The target is a DUF6036 domain-containing protein.

Target sequence: MIAGWDEHIKQFLFLADKHKVKMILVGGGAVYFHGYQRHSADIDFWIDTNETNLAQLVKVFQDLDYDINEFPNQVKNQEQNISIKFTPSSLNLELITKFSVNRPFDDVFKDCELVEVIDEKVLRWRVMSFDDLITSKIKVGRPKDLLDIQELKRIRDKDL

Starting minibinder sequence: SEDRKRMKELAKLIEEATRNGDYELMEKYEKELDELMEKAGLPGYISVTDENGHPPEILLPKQ

All structures and outcomes described here were computed by a predictive model, not measured, and real binding may differ.

## Mutant 1

The binder received E24K in its second helix, with P43N and Q63E in loops. The starting design, the first incumbent, could not be placed reliably on the target, so the old residues had no known partners. Predicted binding was essentially unchanged. The mutant's position was just as uncertain, and it was set aside.

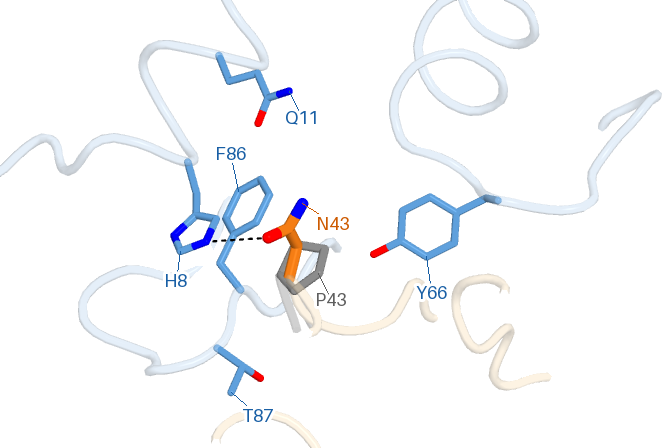
P43N near target H8, Y66 and T87, with the old side chain in gray, the new one in orange and target residues in blue. The close-ups each come from a single predicted structure, whose polar contacts are dashed; the text follows the consensus of the predictions, so the two can differ.

## Mutant 2

L42Y changed a loop, V48I the first strand and E57P the second, all at positions without established contacts. The combination was predicted to be neutral. Proline removes a backbone hydrogen-bond donor and often disturbs a strand, but a design with no settled binding mode may have had little to lose. The start remained the incumbent.

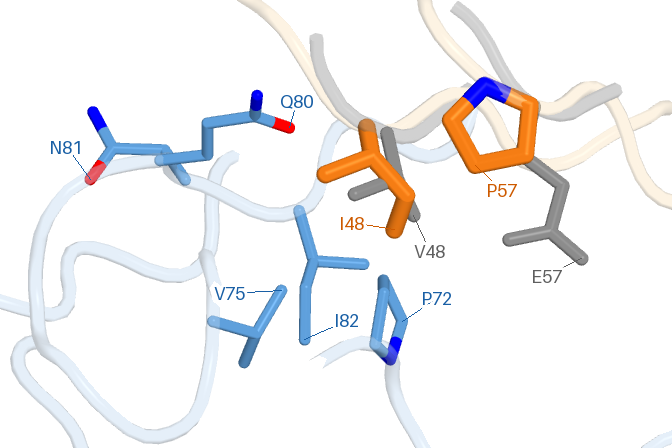
V48I and E57P with target P72, V75, Q80, N81 and I82.

## Mutant 3

M37F in the second helix accompanied the loop substitutions L42N and P43S. None of the old residues had a dependable partner. Predicted affinity fell, and the mutant was discarded. The loop had become more polar and probably more flexible, but no credible complex emerged to explain the loss.

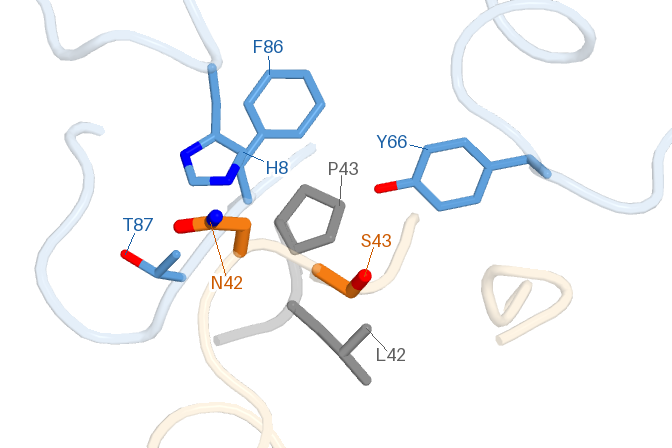
P43S and L42N with target H8, Y66, F86 and T87.

## Mutant 4

D50N replaced a loop aspartate whose contacts were unknown. Predicted binding stayed about level. Removing the negative charge while preserving the shape did not settle the binder on the target, and D50 was retained.

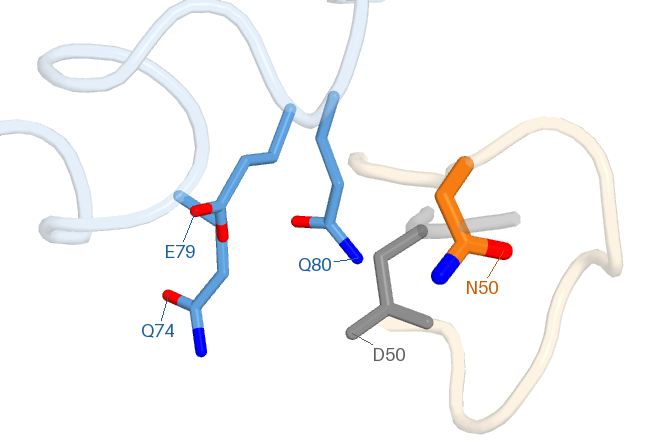
D50N with target Q74, E79 and Q80.

## Mutant 5

P43L, G44W and I46V altered the first strand and the loop entering it, neither yet firmly located against the target. Together they were predicted to be neutral. Even a tryptophan's large surface produced no well-defined interface in this combination, so the incumbent stood.

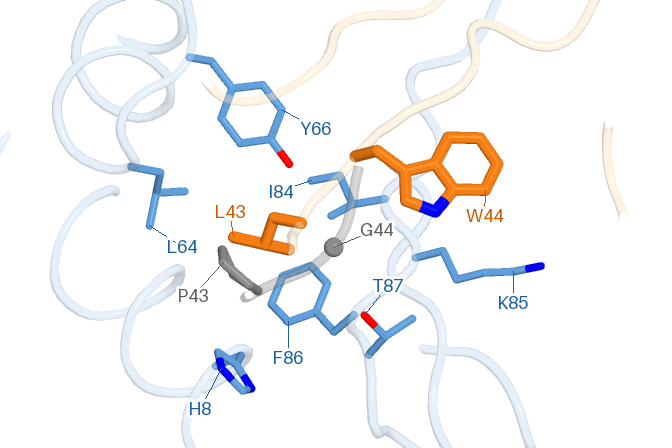
P43L and G44W with target H8, Y66, I84, F86 and T87.

## Mutant 6

S47H in the first strand, L59Y in the second and K62R in the tail replaced residues with no assignable contacts. Predicted affinity neither rose nor fell appreciably. The docking remained ambiguous and the set was dropped, although a neutral group of substitutions can conceal opposing effects.

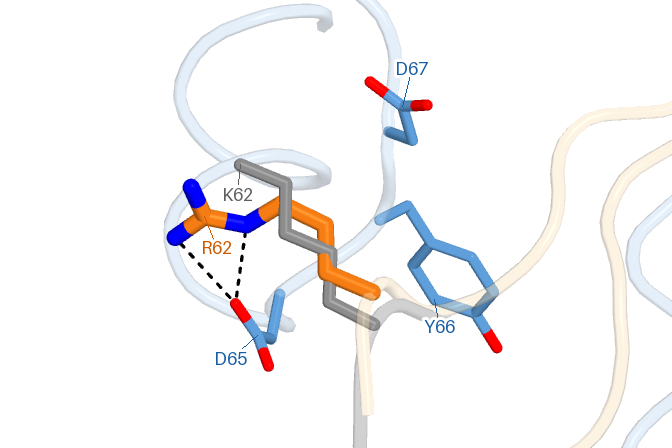
K62R with target D65, Y66 and D67.

## Mutant 7

This mutant combined I46Q in the first strand with P43L and P61Y in loops, again without known partners for the old residues. Predicted binding was reduced, and the start was kept. Losing a hydrophobic strand residue and the stiffness of the prolines could have mattered, but the uncertain model offered no contacts to test that idea.

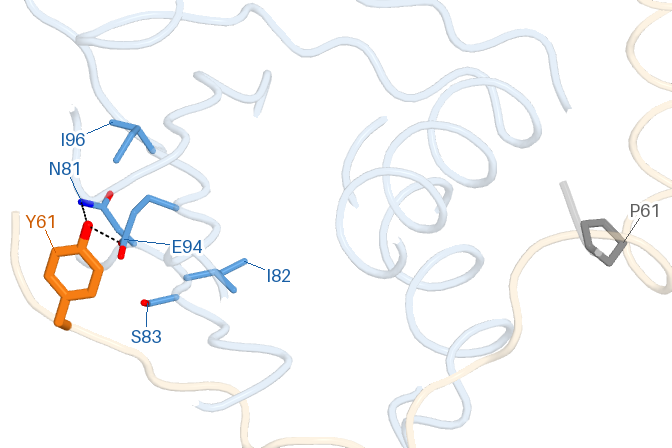
P61Y with target N81, I82, S83, E94 and I96, the old binder laid onto the new pose.

## Mutant 8

D50E lengthened the loop aspartate, still without a defined partner, while keeping its charge. It was predicted to be neutral and was not adopted. As with asparagine, no reliable placement appeared, suggesting that small adjustments here could not anchor the binder.

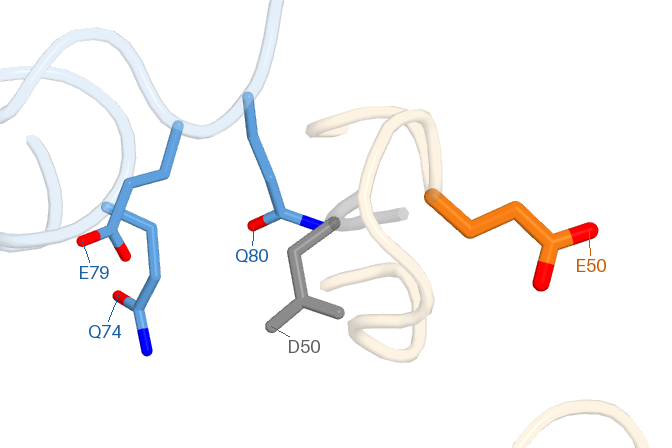
D50E with target Q74, E79 and Q80.

## Mutant 9

E38D in the second helix, G44A in the first strand and L60D in the tail all changed residues of unknown interface role. The set was predicted to be deleterious and was rejected. Aspartate generally supports helices less well than glutamate and packs less well than leucine, but without a trustworthy complex the cause stayed open.

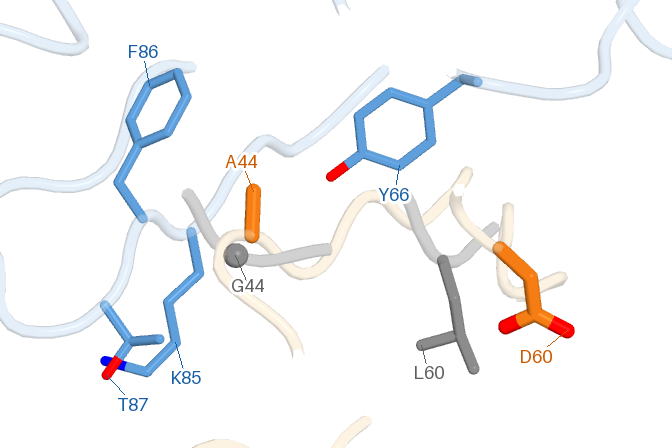
G44A and L60D with target Y66, K85, F86 and T87.

## Mutant 10

The loop substitution L42Q joined Y45D and T49Y in the first strand. No contacts could be assigned to the original residues. Predicted affinity fell, leaving the incumbent in place. Aspartate is a poor strand former, which makes Y45D a suspect, though the mutant's unresolved position prevented a structural explanation.

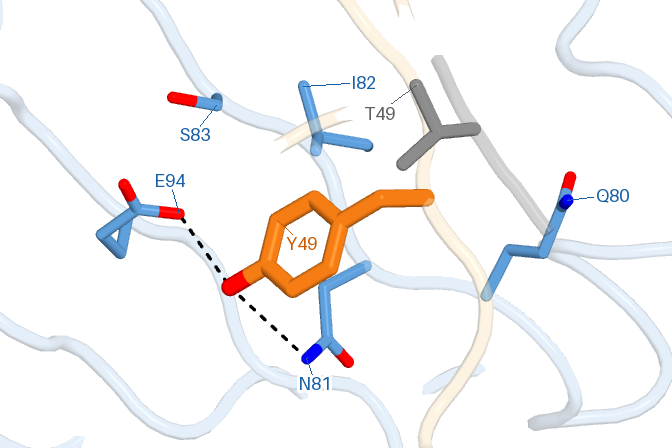
T49Y with target Q80, N81, I82, S83 and E94.

## Mutant 11

L59Y was made alone, replacing a second-strand leucine with no established partner. Predicted binding improved, and this mutant became the incumbent.

The binder now had a credible position, with Y59 resting against target I68. The broad aromatic ring probably gave this hydrophobic side chain a better surface to pack against. The same substitution had been present in neutral mutant 6, so S47H, K62R or both may have masked its benefit.

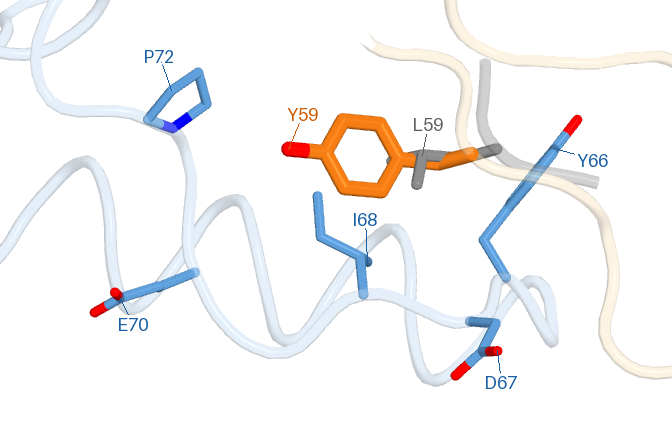
L59Y with target Y66, D67, I68, E70 and P72.

## Mutant 12

M37V, T49V and P56L came together. In the incumbent, helical M37 lay against target T87, first-strand T49 made a backbone hydrogen bond to target Q80, and second-strand P56 had no persistent contact. Predicted affinity rose sharply, and all three were carried forward.

V37 still touched target T87. V49 paired its backbone with that of target N81 and packed against target N81 and S83, while L56 reached target Q80. Valine favors an extended backbone and may have helped the binder's strand align with the target's, while leucine added reach. Their individual shares could not be separated.

Some contacts disappeared: binder G44 lost its backbone hydrogen bond to target Y66, and binder D50 and E57 no longer packed against target Q80 and P72, respectively.

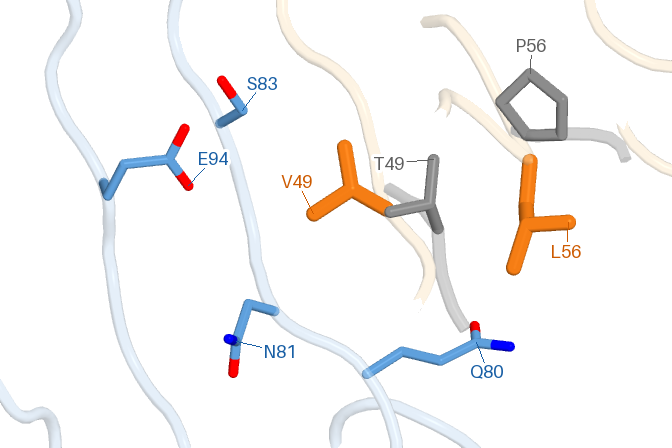
T49V and P56L with target Q80, N81, S83 and E94.

## Mutant 13

R4Y changed a first-helix residue with no lasting target contact. It came with L42Y, where the leucine only grazed target T87, and E57L, where the glutamate only brushed target P72. The combination was predicted to be beneficial and became the incumbent.

Y4 and Y42 engaged the target no more than their predecessors, but L57 settled against target P72. A proline ring offers a nonpolar surface that suits leucine better than a carboxylate, making E57L the likeliest contributor, though it was never tested alone. Binder Y59 also gained packing against target F71 and a hydrogen bond to the backbone of target E70, while binder V37 lost touch with target T87.

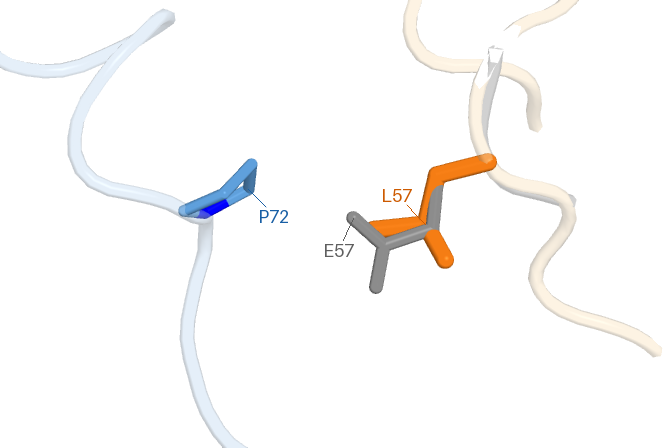
E57L with target P72.

## Mutant 14

Y45F and I46Y altered the first strand, and K62R the tail. Binder Y45 had paired backbones with target K85 and packed against it, and I46 had rested on target F61 and Y66. Binder K62 had paired backbones with target D65 and lain along target D65, Y66 and D67. Predicted binding was greatly reduced, so the incumbent stayed.

Locally, little looked amiss. F45 kept its contacts, Y46 additionally reached target I84, and R62 added salt bridges to target D65 and D67. However, binder Y59 lost its contacts with target E70 and F71, and binder L60 lost its backbone pairing with target D67. The bulkier Y46 may have pushed the second strand and tail out of place, although no mutant isolated it. Gains at substituted positions can hide costs nearby.

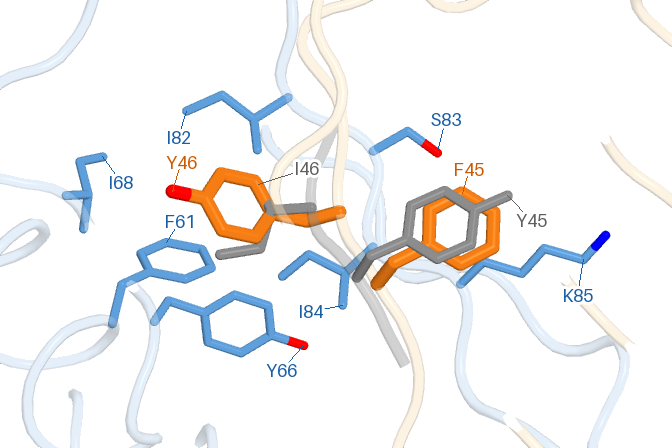
I46Y and Y45F with target F61, Y66, I68, I84 and K85.

## Mutant 15

V48I, V49R and Y59F changed both strands. Binder V48 had packed against target P72, V75 and Q80, and V49 against target N81, with which it also paired backbones. Y59 had touched target I68 and F71 and hydrogen-bonded to the target's E70 backbone. Predicted binding was about the same, and the mutant was not kept.

I48 extended its packing to target F71 and I82. R49 preserved the backbone pairing but leaned on target S83 instead. F59, lacking the hydroxyl, lost the hydrogen bond and retained only target I68. Gains and losses may have canceled, or these positions may simply tolerate such changes.

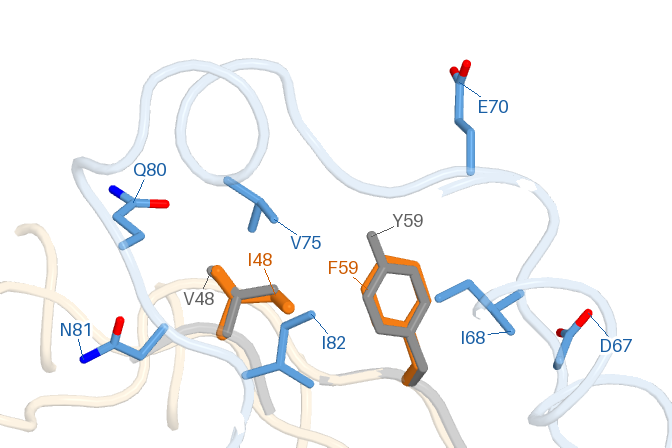
V48I and Y59F with target I68, E70, V75, Q80, N81 and I82.

## Mutant 16

L56I exchanged the second-strand leucine, which packed against target Q80, for its isomer. Predicted affinity fell steeply, and L56 was retained.

I56 made no consistent target contact, and a new backbone hydrogen bond from binder Y42 to target T87 did not compensate. Isoleucine branches closer to the backbone than leucine, so it probably could not reach the same surface or fit the same local conformation. With size and hydrophobicity nearly equal, this single substitution pointed to shape.

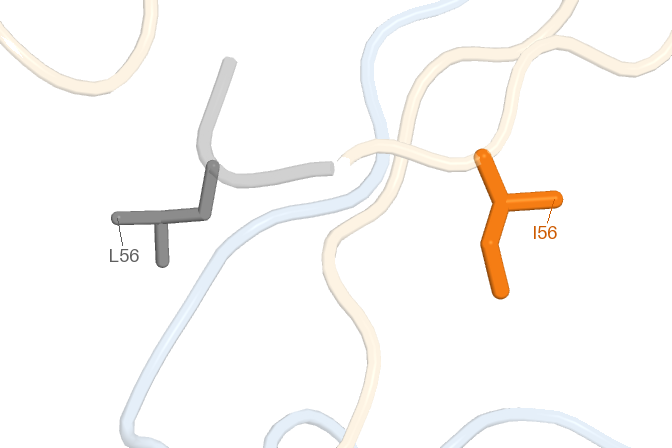
L56I, with the old binder laid onto the new pose and no target residue close enough to draw.

## Mutant 17

P43L and P61N replaced loop prolines, and Y45E changed the first strand. Binder P43 had packed against target H8 and paired backbones with target T87, while P61 had rested on target Y66. Y45 had both packed and paired with target K85. The set was predicted to be strongly deleterious and was rejected.

The binder could no longer be placed with confidence. Glutamate might seem a natural partner for target K85, but it lacks a ring to cover the lysine's hydrocarbon stem. Removing the prolines may also have loosened the loops, so blame could not be pinned on one substitution.

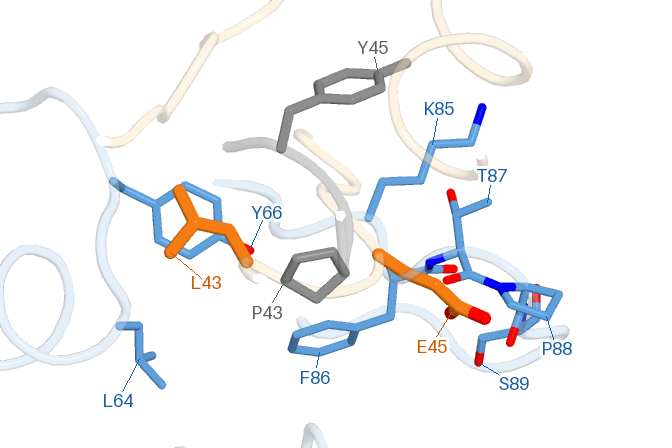
Y45E and P43L with target Y66, K85, F86, T87 and P88, the mutant laid onto the earlier design's pose.

## Mutant 18

E30M replaced a second-helix glutamate that formed a salt bridge with target K85. Predicted binding was effectively unchanged, and the incumbent was kept.

M30 found no stable partner, while binder V37 regained contact with target T87. The salt bridge appeared dispensable, perhaps because binder D34 also paired with that lysine in the incumbent.

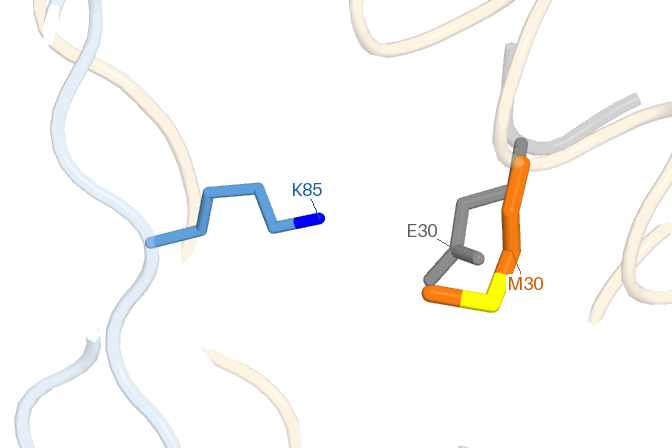
E30M with target K85.

## The final design

Mutant 13 was the best overall, carrying R4Y, M37V, L42Y, T49V, P56L, E57L and L59Y. Its predicted binding was greatly improved over the start, and its interface was modeled with confidence.

Final sequence: SEDYKRMKELAKLIEEATRNGDYELMEKYEKELDELVEKAGYPGYISVVDENGHPLLIYLPKQ

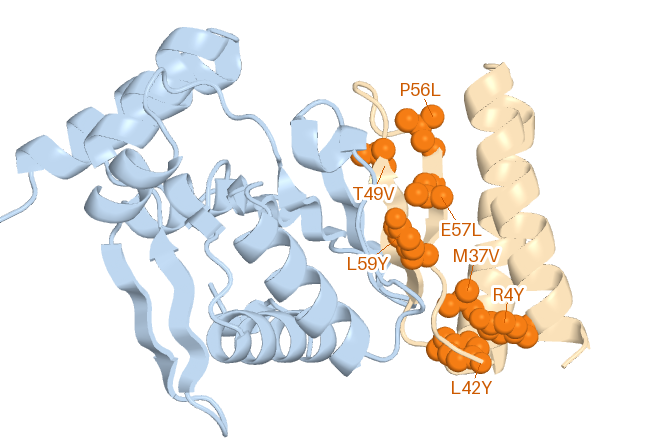
The whole final complex, with the target in pale blue, the binder in pale orange and side chains that differ from the start as orange spheres.

The predictions favor a binder that pairs with the target's strand. Binder Y45, S47 and V49 bonded backbone to backbone with target K85, S83 and N81, and binder P43 continued the pattern at target T87. In the tail, binder L60 and K62 paired with target D67 and D65.

Alongside this framework, the predictions favor well-fitted nonpolar side chains: binder I46 against target F61 and Y66, V48 against target P72 and V75, and L57 against target P72. The clearest single-substitution evidence supports tyrosine at binder position 59, by target I68, and leucine at 56, by target Q80. The model accepted I48, R49 and F59 together, and charge pairing looked secondary, since the E30 salt bridge was expendable.

The predictions argue against isoleucine at binder position 56. Less certainly, because these changes came in groups, they discourage a bulky ring at 46, an acid at 45, and replacing the prolines at 43 and 61.